# Tuning an antibody against a U2A'/phosphoprotein 32 family A domain protein

The target is a eukaryotic U2A'/phosphoprotein 32 family A C-terminal domain-containing protein.

Target sequence: MVFITEELVRKRSEHNDRVISTLEELSLHQEDIEKIEHLQNWCRDLKILLLQSNLIPKIENLNKMKYLEYLNLALNNIELIENLEGCESLQKLDLTLNFIGDLQSVERLKANSHLEELYLSGNPCTDYEGYREYVIATLPQLKSLDGVDIQRSDRIKALQAYGSIKASVIADQLNYRSLLL

Starting antibody Fv, with heavy chain (HC) and light chain (LC) each numbered sequentially: VH: DVQLQESGPSLVKPSQTLSLTCSVTGDSITKGRWSWIRKFPGNRLEYMGYVDQKGDVFYNPSLKSRISITRDTSKNQYYLDLNSVTTEDTATYYCANLYKGYWGQGTLVTVSA VL: DIVLTQSPATLSVTPGNSVSLSCRASQSVLENLHWYQQKSHESPRLLIKATSELSSGIPSRFSGSGSGTDFTLSINSVETEDFGMYFCQQSLIRNKTFGGGTKLEIK

This is the structural model for those sequences.
């Protein structure tokens, strides 16, 4: 069981002379971390936070990270997109290979008005019919999904069929949830 | 412009395997779910199953022991195999993408000795 | 399985009159109910998606309403090309099911 400690953060801030309060980039990947904590109080100036390949089950304790531009949470145990509304500068979010089955939770990312790149590849929700169209229709600010640029024509088509796209996603969400029981 | 076309034999003997091909043009079978549906005499429609974008399948439980749906992405085709057919399997068979509203023209398959 | 019951089985109408076709589900399908038209020797044609969304190219005289278990397809001022079979279909669960159909015929 590994927690985010002040010493771990200082060890990973040697490019900043072990000063964490002004740190703009922090890598905590592959540390078996189980909880996001403390960083919003210790490292508020972060622009880049790399947390991939850990054991994190929940996005939390990041709402004070106002300057965060890139958050990498790939290869974790996350099931829900939540608690990022305070990341006002967020431009890129990587959630590759998590366990997100609640695709409707992407609606929470509407608050991240500067979000341009989103990665959800390898999550259960990507198997739903209308997955890409749903995300495109839900996040008007988004420019790229899963490494594929969003064309104007894609957005127009998704918006025109939003009702049926949403109905299909909800049905697949319910079916996925039933398989977990 | 998307087109789906069923092909295969129109007559199959009881106990044999019914095998059909769906050829898709104008869209890729690597996107979404591609289904087989059949229509019995008397206008009853039965959903048979699908193959999805990853090659995973779903089968109607009533057919589970006899049905196989496969695909060949290099040919943009997907296939239906229905084993151990009886006269009750006589129907018009359709390939379809229900989400997008694409249907083939249908092919009548008669099961008769 | 989710059973869809359509009524009436046959509906005779004079062109120019309006009709309503009923579909009842054995359990709630939320808004996941679709309507198809099938004319003789043709493939099914998607009319209405998700209860009320008119499919591309479908005339505005067609409309859909309902929710949960009770759904209606309405045709205002039936035209001669509208005669044929009408089916409802649910997509809430992976095992899709269809209603038994309503035959719309000239009176």
């Amino acid at each position: 069981m590994v927690f985010i400690t002040e010493e771990l953060v200082r060890k990973r801030s040697e490019h900043n002379d072990r000063v964490i309060s002004t740190l703009e980039e922090l890598s905590l990947h592959q540390e078996d971390i189980e909880k996001i904590e403390h960083l919003q109080n210790w490292c508020r100036d972060l622009k880049i936070l790399l947390l991939q390949s850990n054991l994190i089950p929940k996005i939390e304790n990041l709402n004070k990270m106002k300057y965060l531009e890139y958050l990498n949470l790939a290869l974790n145990n996350i099931e829900l997109i939540e608690n990022l509304e305070g990341c006002e500068s967020l431009q890129k979010l990587d959630l590759t290979l998590n366990f997100i089955g609640d695709l409707q939770s992407v609606e929470r990312l509407k608050a991240n008005s500067h979000l341009e790149e989103l990665y959800l590849s390898g999550n259960p929700c990507t198997d739903y019919e209308g997955y890409r169209e749903y995300v495109i229709a839900t996040l008007p600010q988004l420019k790229s999904l899963d490494g594929v640029d969003i064309q104007r024509s894609d957005r127009i088509k998704a918006l025109q069929a939003y009702g049926s796209i949403k109905a299909s996603v909800i049905a697949d969400q319910l079916n996925y949830r039933s398989l977990l029981l | 412009d998307v087109q789906l076309q069923e092909s295969g034999p129109s007559l199959v003997k009881p106990s044999q395997t019914l095998s059909l091909t769906c050829s898709v043009t104008g869209d890729s079978i690597t996107k979404g779910r591609w289904s087989w549906i059949r229509k019995f005499p008397g206008n009853r429609l039965e959903y048979m199953g699908y193959v999805d974008q990853k090659g995973d399948v779903f089968y109607n439980p009533s057919l589970k022991s006899r049905i196989s749906i496969t695909r060949d992405t290099s040919k943009n085709q997907y296939y239906l195999d229905l084993n151990s057919v009886t006269t009750e399997d006589t129907a018009t068979y359709y390939c379809a993408n229900l989400y997008k509203g694409y249907w083939g023209q249908g092919t009548l398959v008669t099961v008769s000795a | 399985d989710i059973v869809l019951t359509q009524s009436p089985a046959t509906l005779s109408v004079t062109p120019g009159n309006s009709v309503s076709l009923s579909c009842r589900a054995s359990q709630s399908v939320l808004e996941n109910l679709h309507w198809y038209q099938q004319k003789s020797h043709e493939s099914p044609r998607l009319l209405i998606k998700a209860t009320s969304e008119l499919s591309s190219g479908i005339p505005s005289r067609f409309s859909g309403s309902g929710s949960g278990t009770d759904f209606t397809l309405s045709i205002n001022s039936v035209e001669t090309e509208d005669f044929g079979m009408y089916f409802c279909q649910q997509s809430l669960i992976r095992n899709k099911t269809f209603g038994g159909g309503t035959k719309l015929e000239i009176k």

All structures and binding effects here are computed predictions that only experiments could confirm.

## The heavy-chain loops and their light-chain neighbours

The first mutant, HC D52N, makes the modelled interaction much weaker than that of the starting design, our incumbent. HC Asp52, in CDR-H2, has no steady contact with the target, yet replacing its carboxylate with a neutral amide leaves the antibody without a reliable placement. The contacts do not explain why.

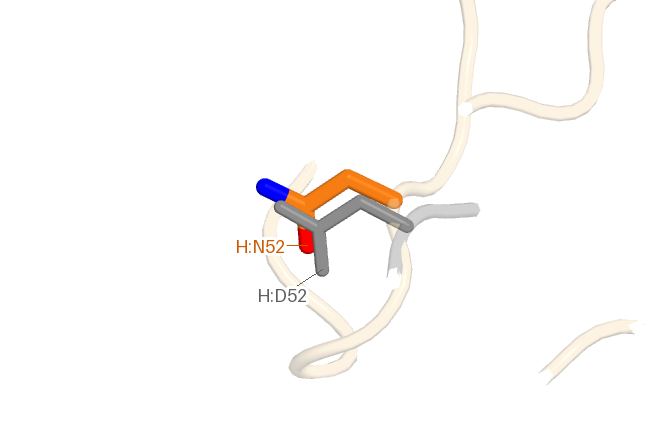
HC D52N, with no target residue near enough to draw; in all close-ups the old side chain is gray, the new one orange and target residues blue. Dashes in these pictures mark polar contacts in a single prediction; the discussion ignores those that don't recur across predictions.

Combining HC R33Y with LC A50Y/R94N also weakens the modelled interaction greatly. HC Arg33, in CDR-H1, forms a salt bridge with target Asp172, lies against target Glu129 and hydrogen-bonds to it through its own backbone. LC Ala50 rests on target Ser164, while LC Arg94 only grazes the target. The mutant has no dependable pose. Losing a positive charge between acidic residues is a plausible cause, but the three swaps cannot be separated.

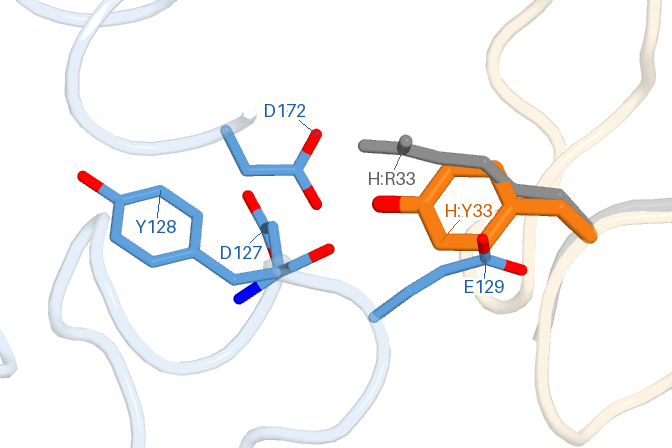
HC R33Y overlaid on the earlier pose, with target Asp127, Tyr128, Glu129 and Asp172.

With HC Y99F, the modelled interaction becomes far weaker. HC Tyr99, in CDR-H3, sits against target Glu129 and Ser168. Phenylalanine keeps the ring and drops only the hydroxyl, but the complex no longer settles convincingly. The hydroxyl may suit these polar surroundings, although no hydrogen bond is assigned to it.

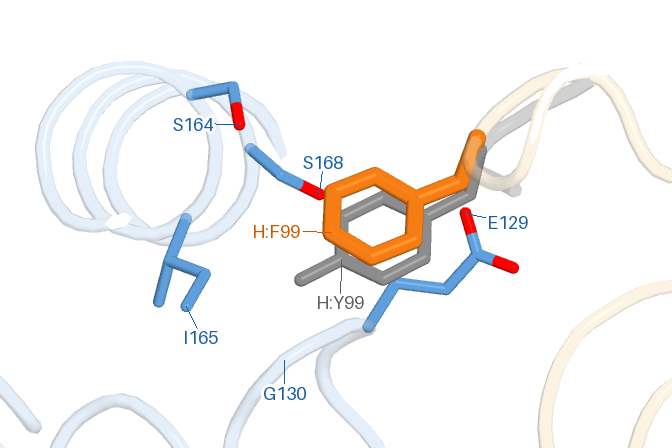
HC Y99F overlaid on the earlier pose, with target Glu129, Gly130, Ser164, Ile165 and Ser168.

LC T51A gives a much weaker modelled interaction too. LC Thr51 makes no lasting target contact, so the mutant's uncertain placement has no direct explanation. The threonine might help shape CDR-L2, where its neighbours do meet the target.

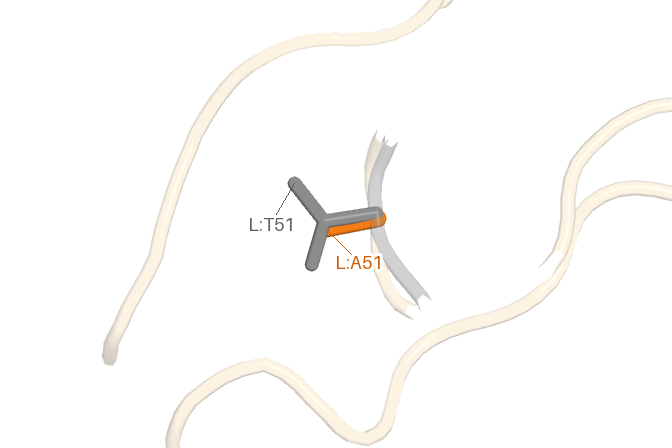
LC T51A, with no target residue close enough to be drawn.

The swap LC R94L sharply weakens the modelled interaction. In the starting design, LC Arg94 of CDR-L3 just brushes target Asn175 and Leu179. With an uncharged leucine there, no trustworthy pose emerges, a larger effect than such faint contacts account for.

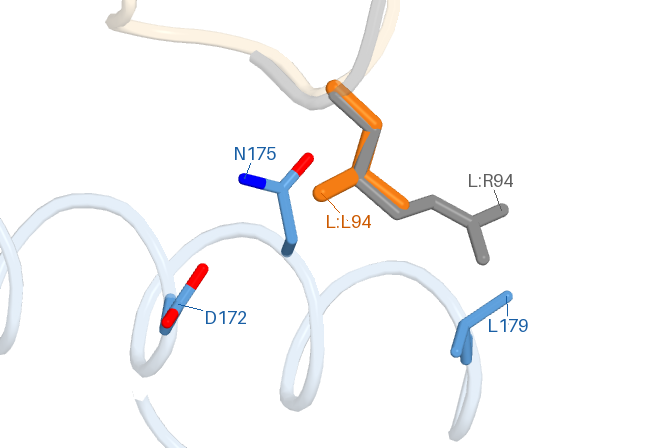
LC R94L overlaid on the earlier pose, with target Asp172, Asn175 and Leu179.

For HC K31S/D52N together with LC N32S, the modelled interaction gets stronger, and this mutant becomes the incumbent. Neither HC position touches the target steadily before or after. LC Asn32, in CDR-L1, packs against target Ala167, whereas the shorter serine only skims Ala167 and Ala171.

The gains appear at unchanged residues. HC Arg33 now hydrogen-bonds to the backbone of target Asp127, HC Gln53 gives up its bond to that backbone, and HC Tyr99 reaches target Gly130. The swaps may let the antibody seat better, though none can take individual credit. Notice that D52N, costly alone, is carried forward in this company.

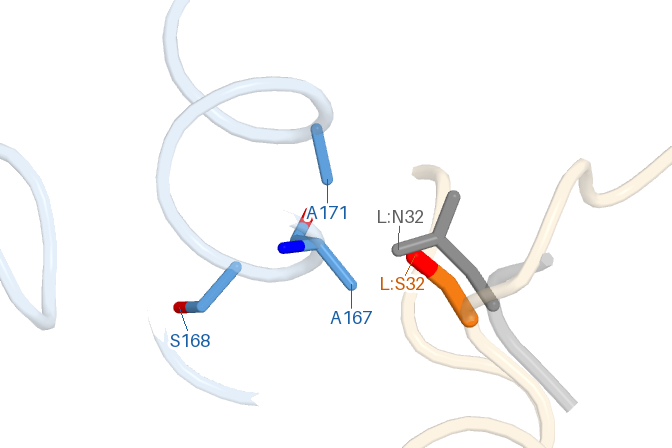
LC N32S with target Ala167, Ser168 and Ala171.

## Around target Glu129 and Ser164

Adding HC Y99F and LC L30I/L92G to the new incumbent makes the modelled interaction far weaker. HC Phe99 keeps the tyrosine's packing on target Glu129, Gly130 and Ser168 and adds Ile165, while HC Lys54 gains a hydrogen bond to target Thr126. LC Leu30 grazes target Ile170 and Leu174, but isoleucine grazes only the latter. LC Gly92, lacking a side chain, nearly loses the contact that Leu92 makes with target Ala171. The missing hydroxyl or the missing leucine could be responsible; either way, new contacts do not guarantee a better design.

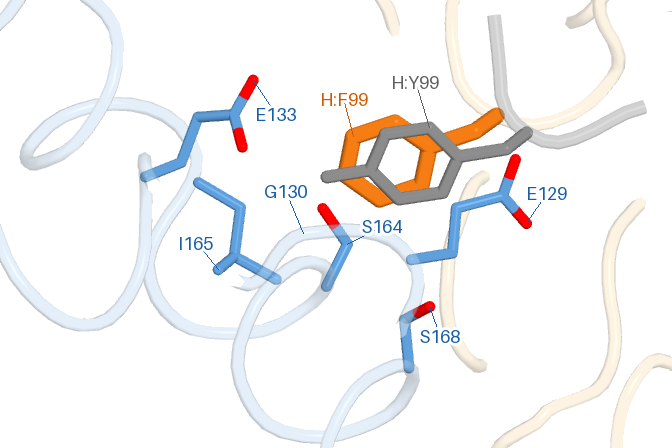
HC Y99F with target Glu129, Gly130, Glu133, Ser164, Ile165 and Ser168.

The modelled interaction weakens greatly with HC R33K/Y99I and LC L30F. HC Lys33 preserves the arginine's salt bridges to target Glu129 and Asp172, but not its hydrogen bond to the Asp127 backbone, which HC Gln53 takes up again. HC Ile99 keeps target Glu129 and Ser168 and trades Gly130 for Ser164 and Ile165. LC Phe30 has no steady contact.

The whole pose shifts as well. LC Ala50 slides from target Ser164 to Gly163, and LC Glu53 loses its packing on target Ala161 and its bond to the Ser164 backbone, bonding to the Gly163 backbone instead. Keeping the salt bridges is evidently not enough when the surrounding shapes change.

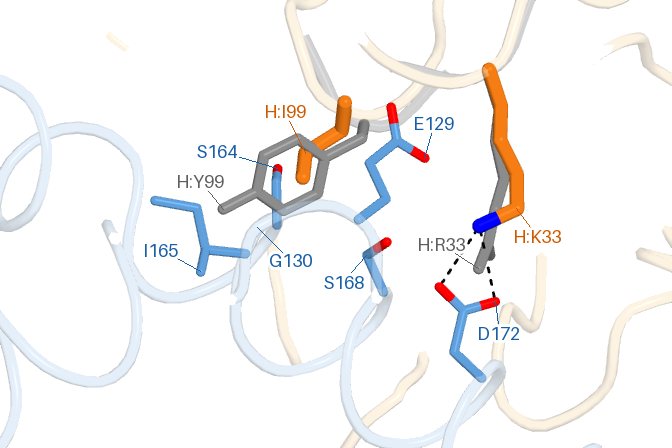
HC Y99I and R33K, with the old binder laid onto the new pose, beside target Glu129, Gly130, Ser164, Ile165, Ser168 and Asp172.

LC E53G on its own leaves the modelled interaction much weaker. LC Glu53, in CDR-L2, packs against target Ala161 and hydrogen-bonds to both the backbone and side chain of target Ser164. A carboxylate is well suited to accepting bonds from an amide and a hydroxyl. Glycine offers no such group and makes the loop more flexible, which probably explains why no convincing pose remains.

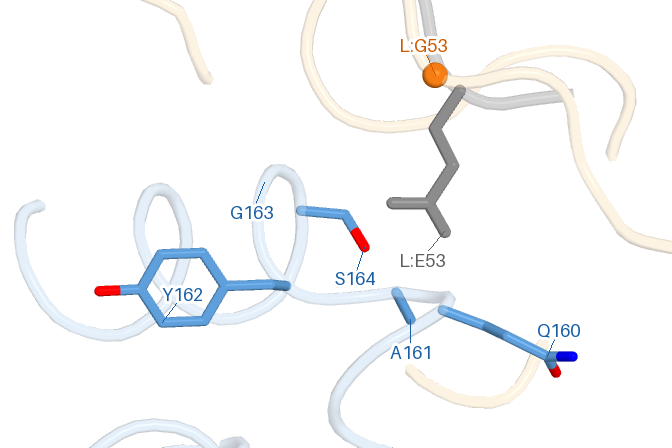
LC E53G with target Gln160, Ala161, Tyr162, Gly163 and Ser164.

Under HC Y99R, the modelled interaction again becomes far weaker. Arginine might seem a natural partner for target Glu129, but the mutant finds no reliable position. The tyrosine's broad, rigid ring probably fits across target Glu129, Gly130 and Ser168 in a way that a flexible charged chain cannot.

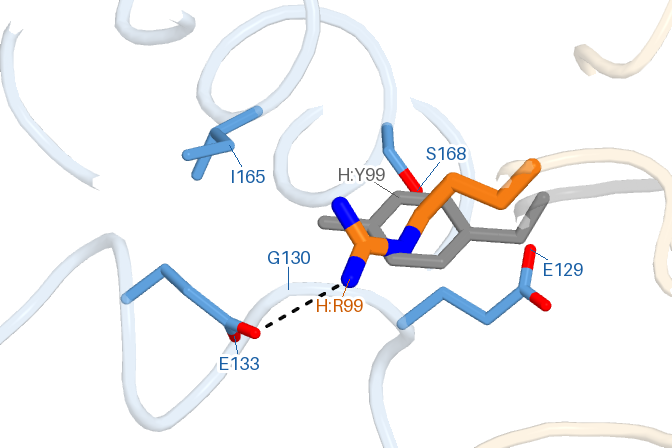
HC Y99R with target Glu129, Gly130, Glu133, Ile165 and Ser168.

A much weaker modelled interaction follows from HC Y99E with LC S32V/R94P, and the binding mode becomes uncertain. The glutamate replaces the HC Tyr99 ring with a negative charge near target Glu129. Valine adds bulk where LC Ser32 skims target Ala167 and Ala171. Proline constrains the backbone and removes LC Arg94, which in this incumbent packs on target Asn175. Charge repulsion is a reasonable suspect, but it is not isolated.

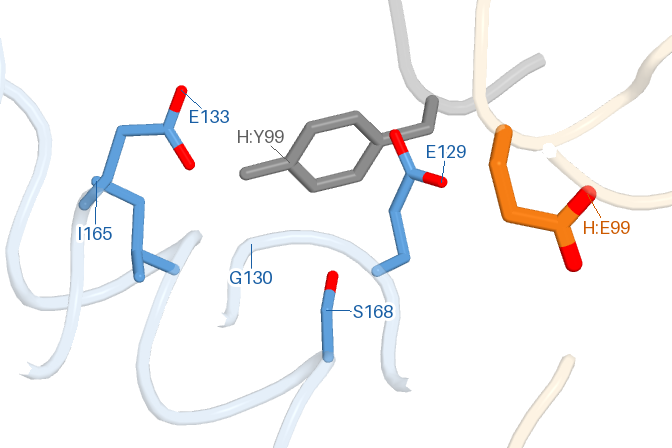
HC Y99E with target Glu129, Gly130, Glu133, Ile165 and Ser168.

## Along the target helix from Ala167 to Asn175

LC L92T weakens the modelled interaction by a wide margin. LC Leu92, in CDR-L3, lays its nonpolar side chain on target Ala171. Threonine is shorter and more polar, and the mutant cannot be placed with confidence. An alanine barely projects from its helix, so its partner probably has to supply the reach.

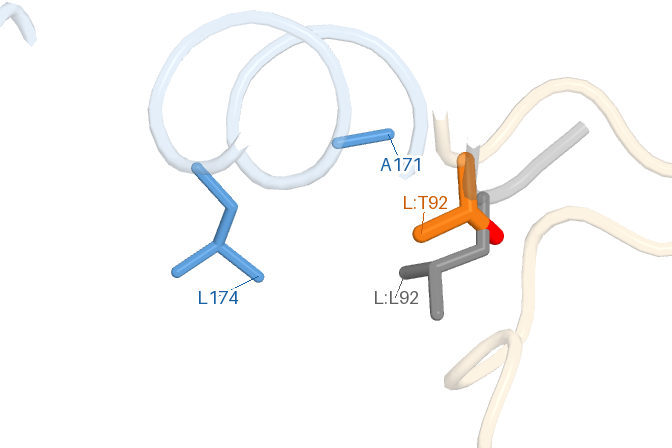
LC L92T with target Ala171 and Leu174.

When LC R94L is made on the present incumbent, the modelled interaction grows stronger, and the mutant takes over. The arginine's packing on target Asn175 gives way to light leucine contacts with Asn175 and Asp172, which do not explain the gain. This same swap is very costly in the starting design, so its effect appears to depend on the background set by HC K31S/D52N and LC N32S. A rejected swap can be worth revisiting once other residues have changed.

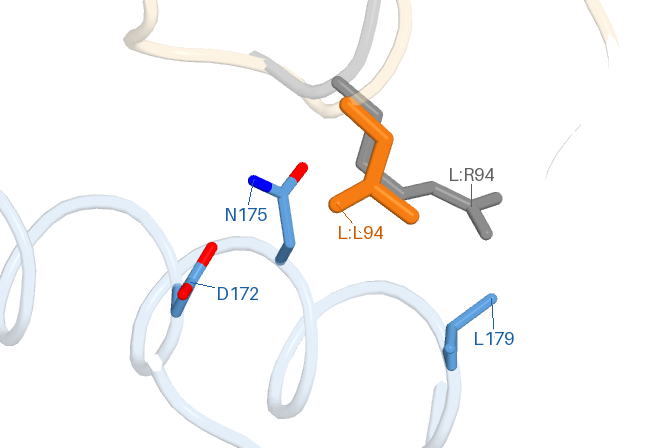
LC R94L with target Asp172, Asn175 and Leu179.

With HC R33Y/Y99H and LC L92F, the modelled interaction is far weaker, and no credible pose survives. Tyrosine cannot reproduce the salt bridges from HC Arg33 to target Glu129 and Asp172. Histidine puts a smaller ring where HC Tyr99 covers target Glu129, Gly130 and Ser168. Phenylalanine enlarges LC Leu92, which in this incumbent both packs on target Ala171 and bonds through its backbone to target Asn175. Any of these could contribute.

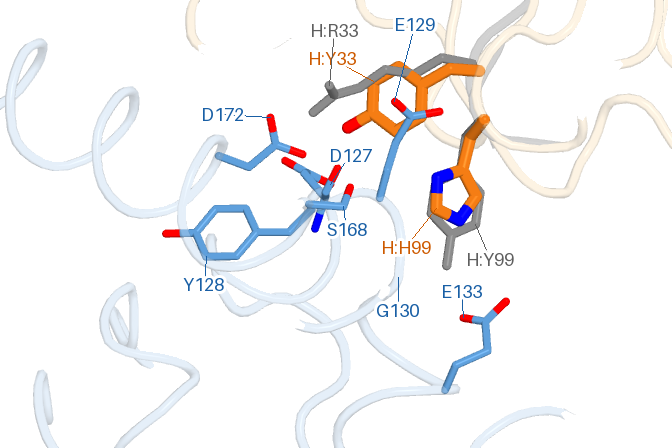
HC R33Y and Y99H overlaid on the earlier pose, with target Asp127, Tyr128, Glu129, Gly130, Glu133, Ser168 and Asp172.

LC L92N makes the modelled interaction much weaker. Asparagine branches like leucine but is polar. It scarcely meets target Ala171, and the backbone hydrogen bond to target Asn175 disappears. Together with the threonine result, this suggests that nonpolar packing helps hold the loop against the helix.

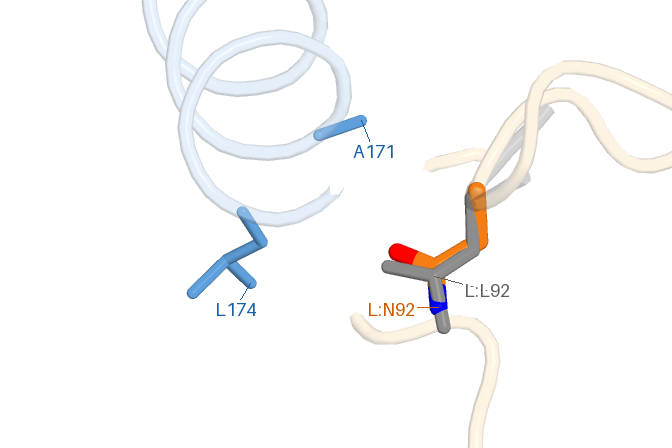
LC L92N with target Ala171 and Leu174.

HC N52D/Q53K with LC S32V leaves the modelled interaction essentially unchanged, so the incumbent stays. HC position 52 still has no steady contact. HC Gln53 only grazes target Thr126 and Asp127, whereas lysine hydrogen-bonds to the Thr126 backbone. LC Val32 packs on target Ala167 and Ala171 more fully than serine does, and HC Asp56 is no longer close to the like charge of target Asp127. These changes look helpful, and the contacts do not show why they bring no net gain.

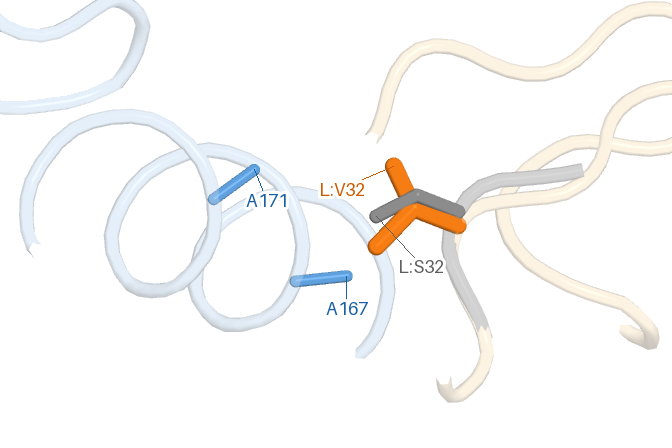
LC S32V with target Ala167 and Ala171.

## What the target asks of a binder

The best design carries HC K31S/D52N and LC N32S/R94L. Its modelled interaction is far stronger than that of the start, and its interface is predicted with confidence.

Final sequence: VH: DVQLQESGPSLVKPSQTLSLTCSVTGDSITSGRWSWIRKFPGNRLEYMGYVNQKGDVFYNPSLKSRISITRDTSKNQYYLDLNSVTTEDTATYYCANLYKGYWGQGTLVTVSA VL: DIVLTQSPATLSVTPGNSVSLSCRASQSVLESLHWYQQKSHESPRLLIKATSELSSGIPSRFSGSGSGTDFTLSINSVETEDFGMYFCQQSLILNKTFGGGTKLEIK

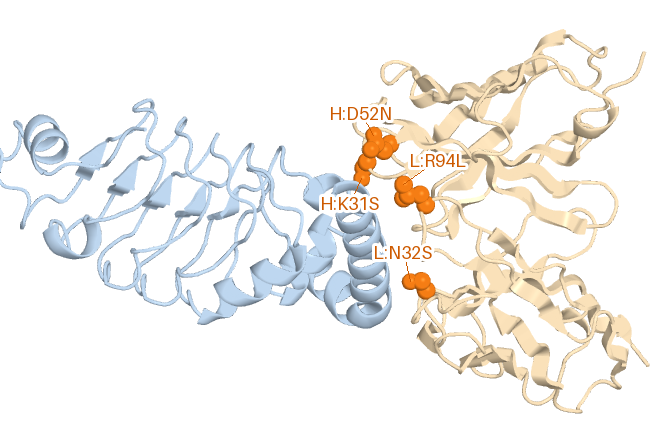
The final complex, with the target pale blue, the binder pale orange and side chains that differ from the start as orange spheres.

The predictions favor positive side chains facing the target's acidic patch. HC Arg33 bridges target Glu129 and Asp172 and bonds to the Asp127 backbone, while HC Lys54 pairs with the Asp127 side chain. Their individual worth is uncertain, since Arg33 is only swapped in combinations and Lys54 never is. HC Asp56 remains near target Asp127, a possible repulsion.

Single swaps support three other preferences: tyrosine at HC 99 over target Glu129, Gly130 and Ser168; a hydrogen-bond acceptor, here glutamate, at LC 53 for target Ser164; and nonpolar leucine at LC 92 against target Ala171, with its backbone bonded to Asn175. The small LC Ala50 also rests on target Ser164.

The predictions argue against replacing HC Tyr99, even with phenylalanine, removing the LC Glu53 side chain, or making LC 92 short or polar. Residues with little or no contact also need care: LC T51A is costly, and the outcomes with HC Asn52 and LC Leu94 depend on the rest of the sequence. The favored design keeps the main contact residues and changes their surroundings.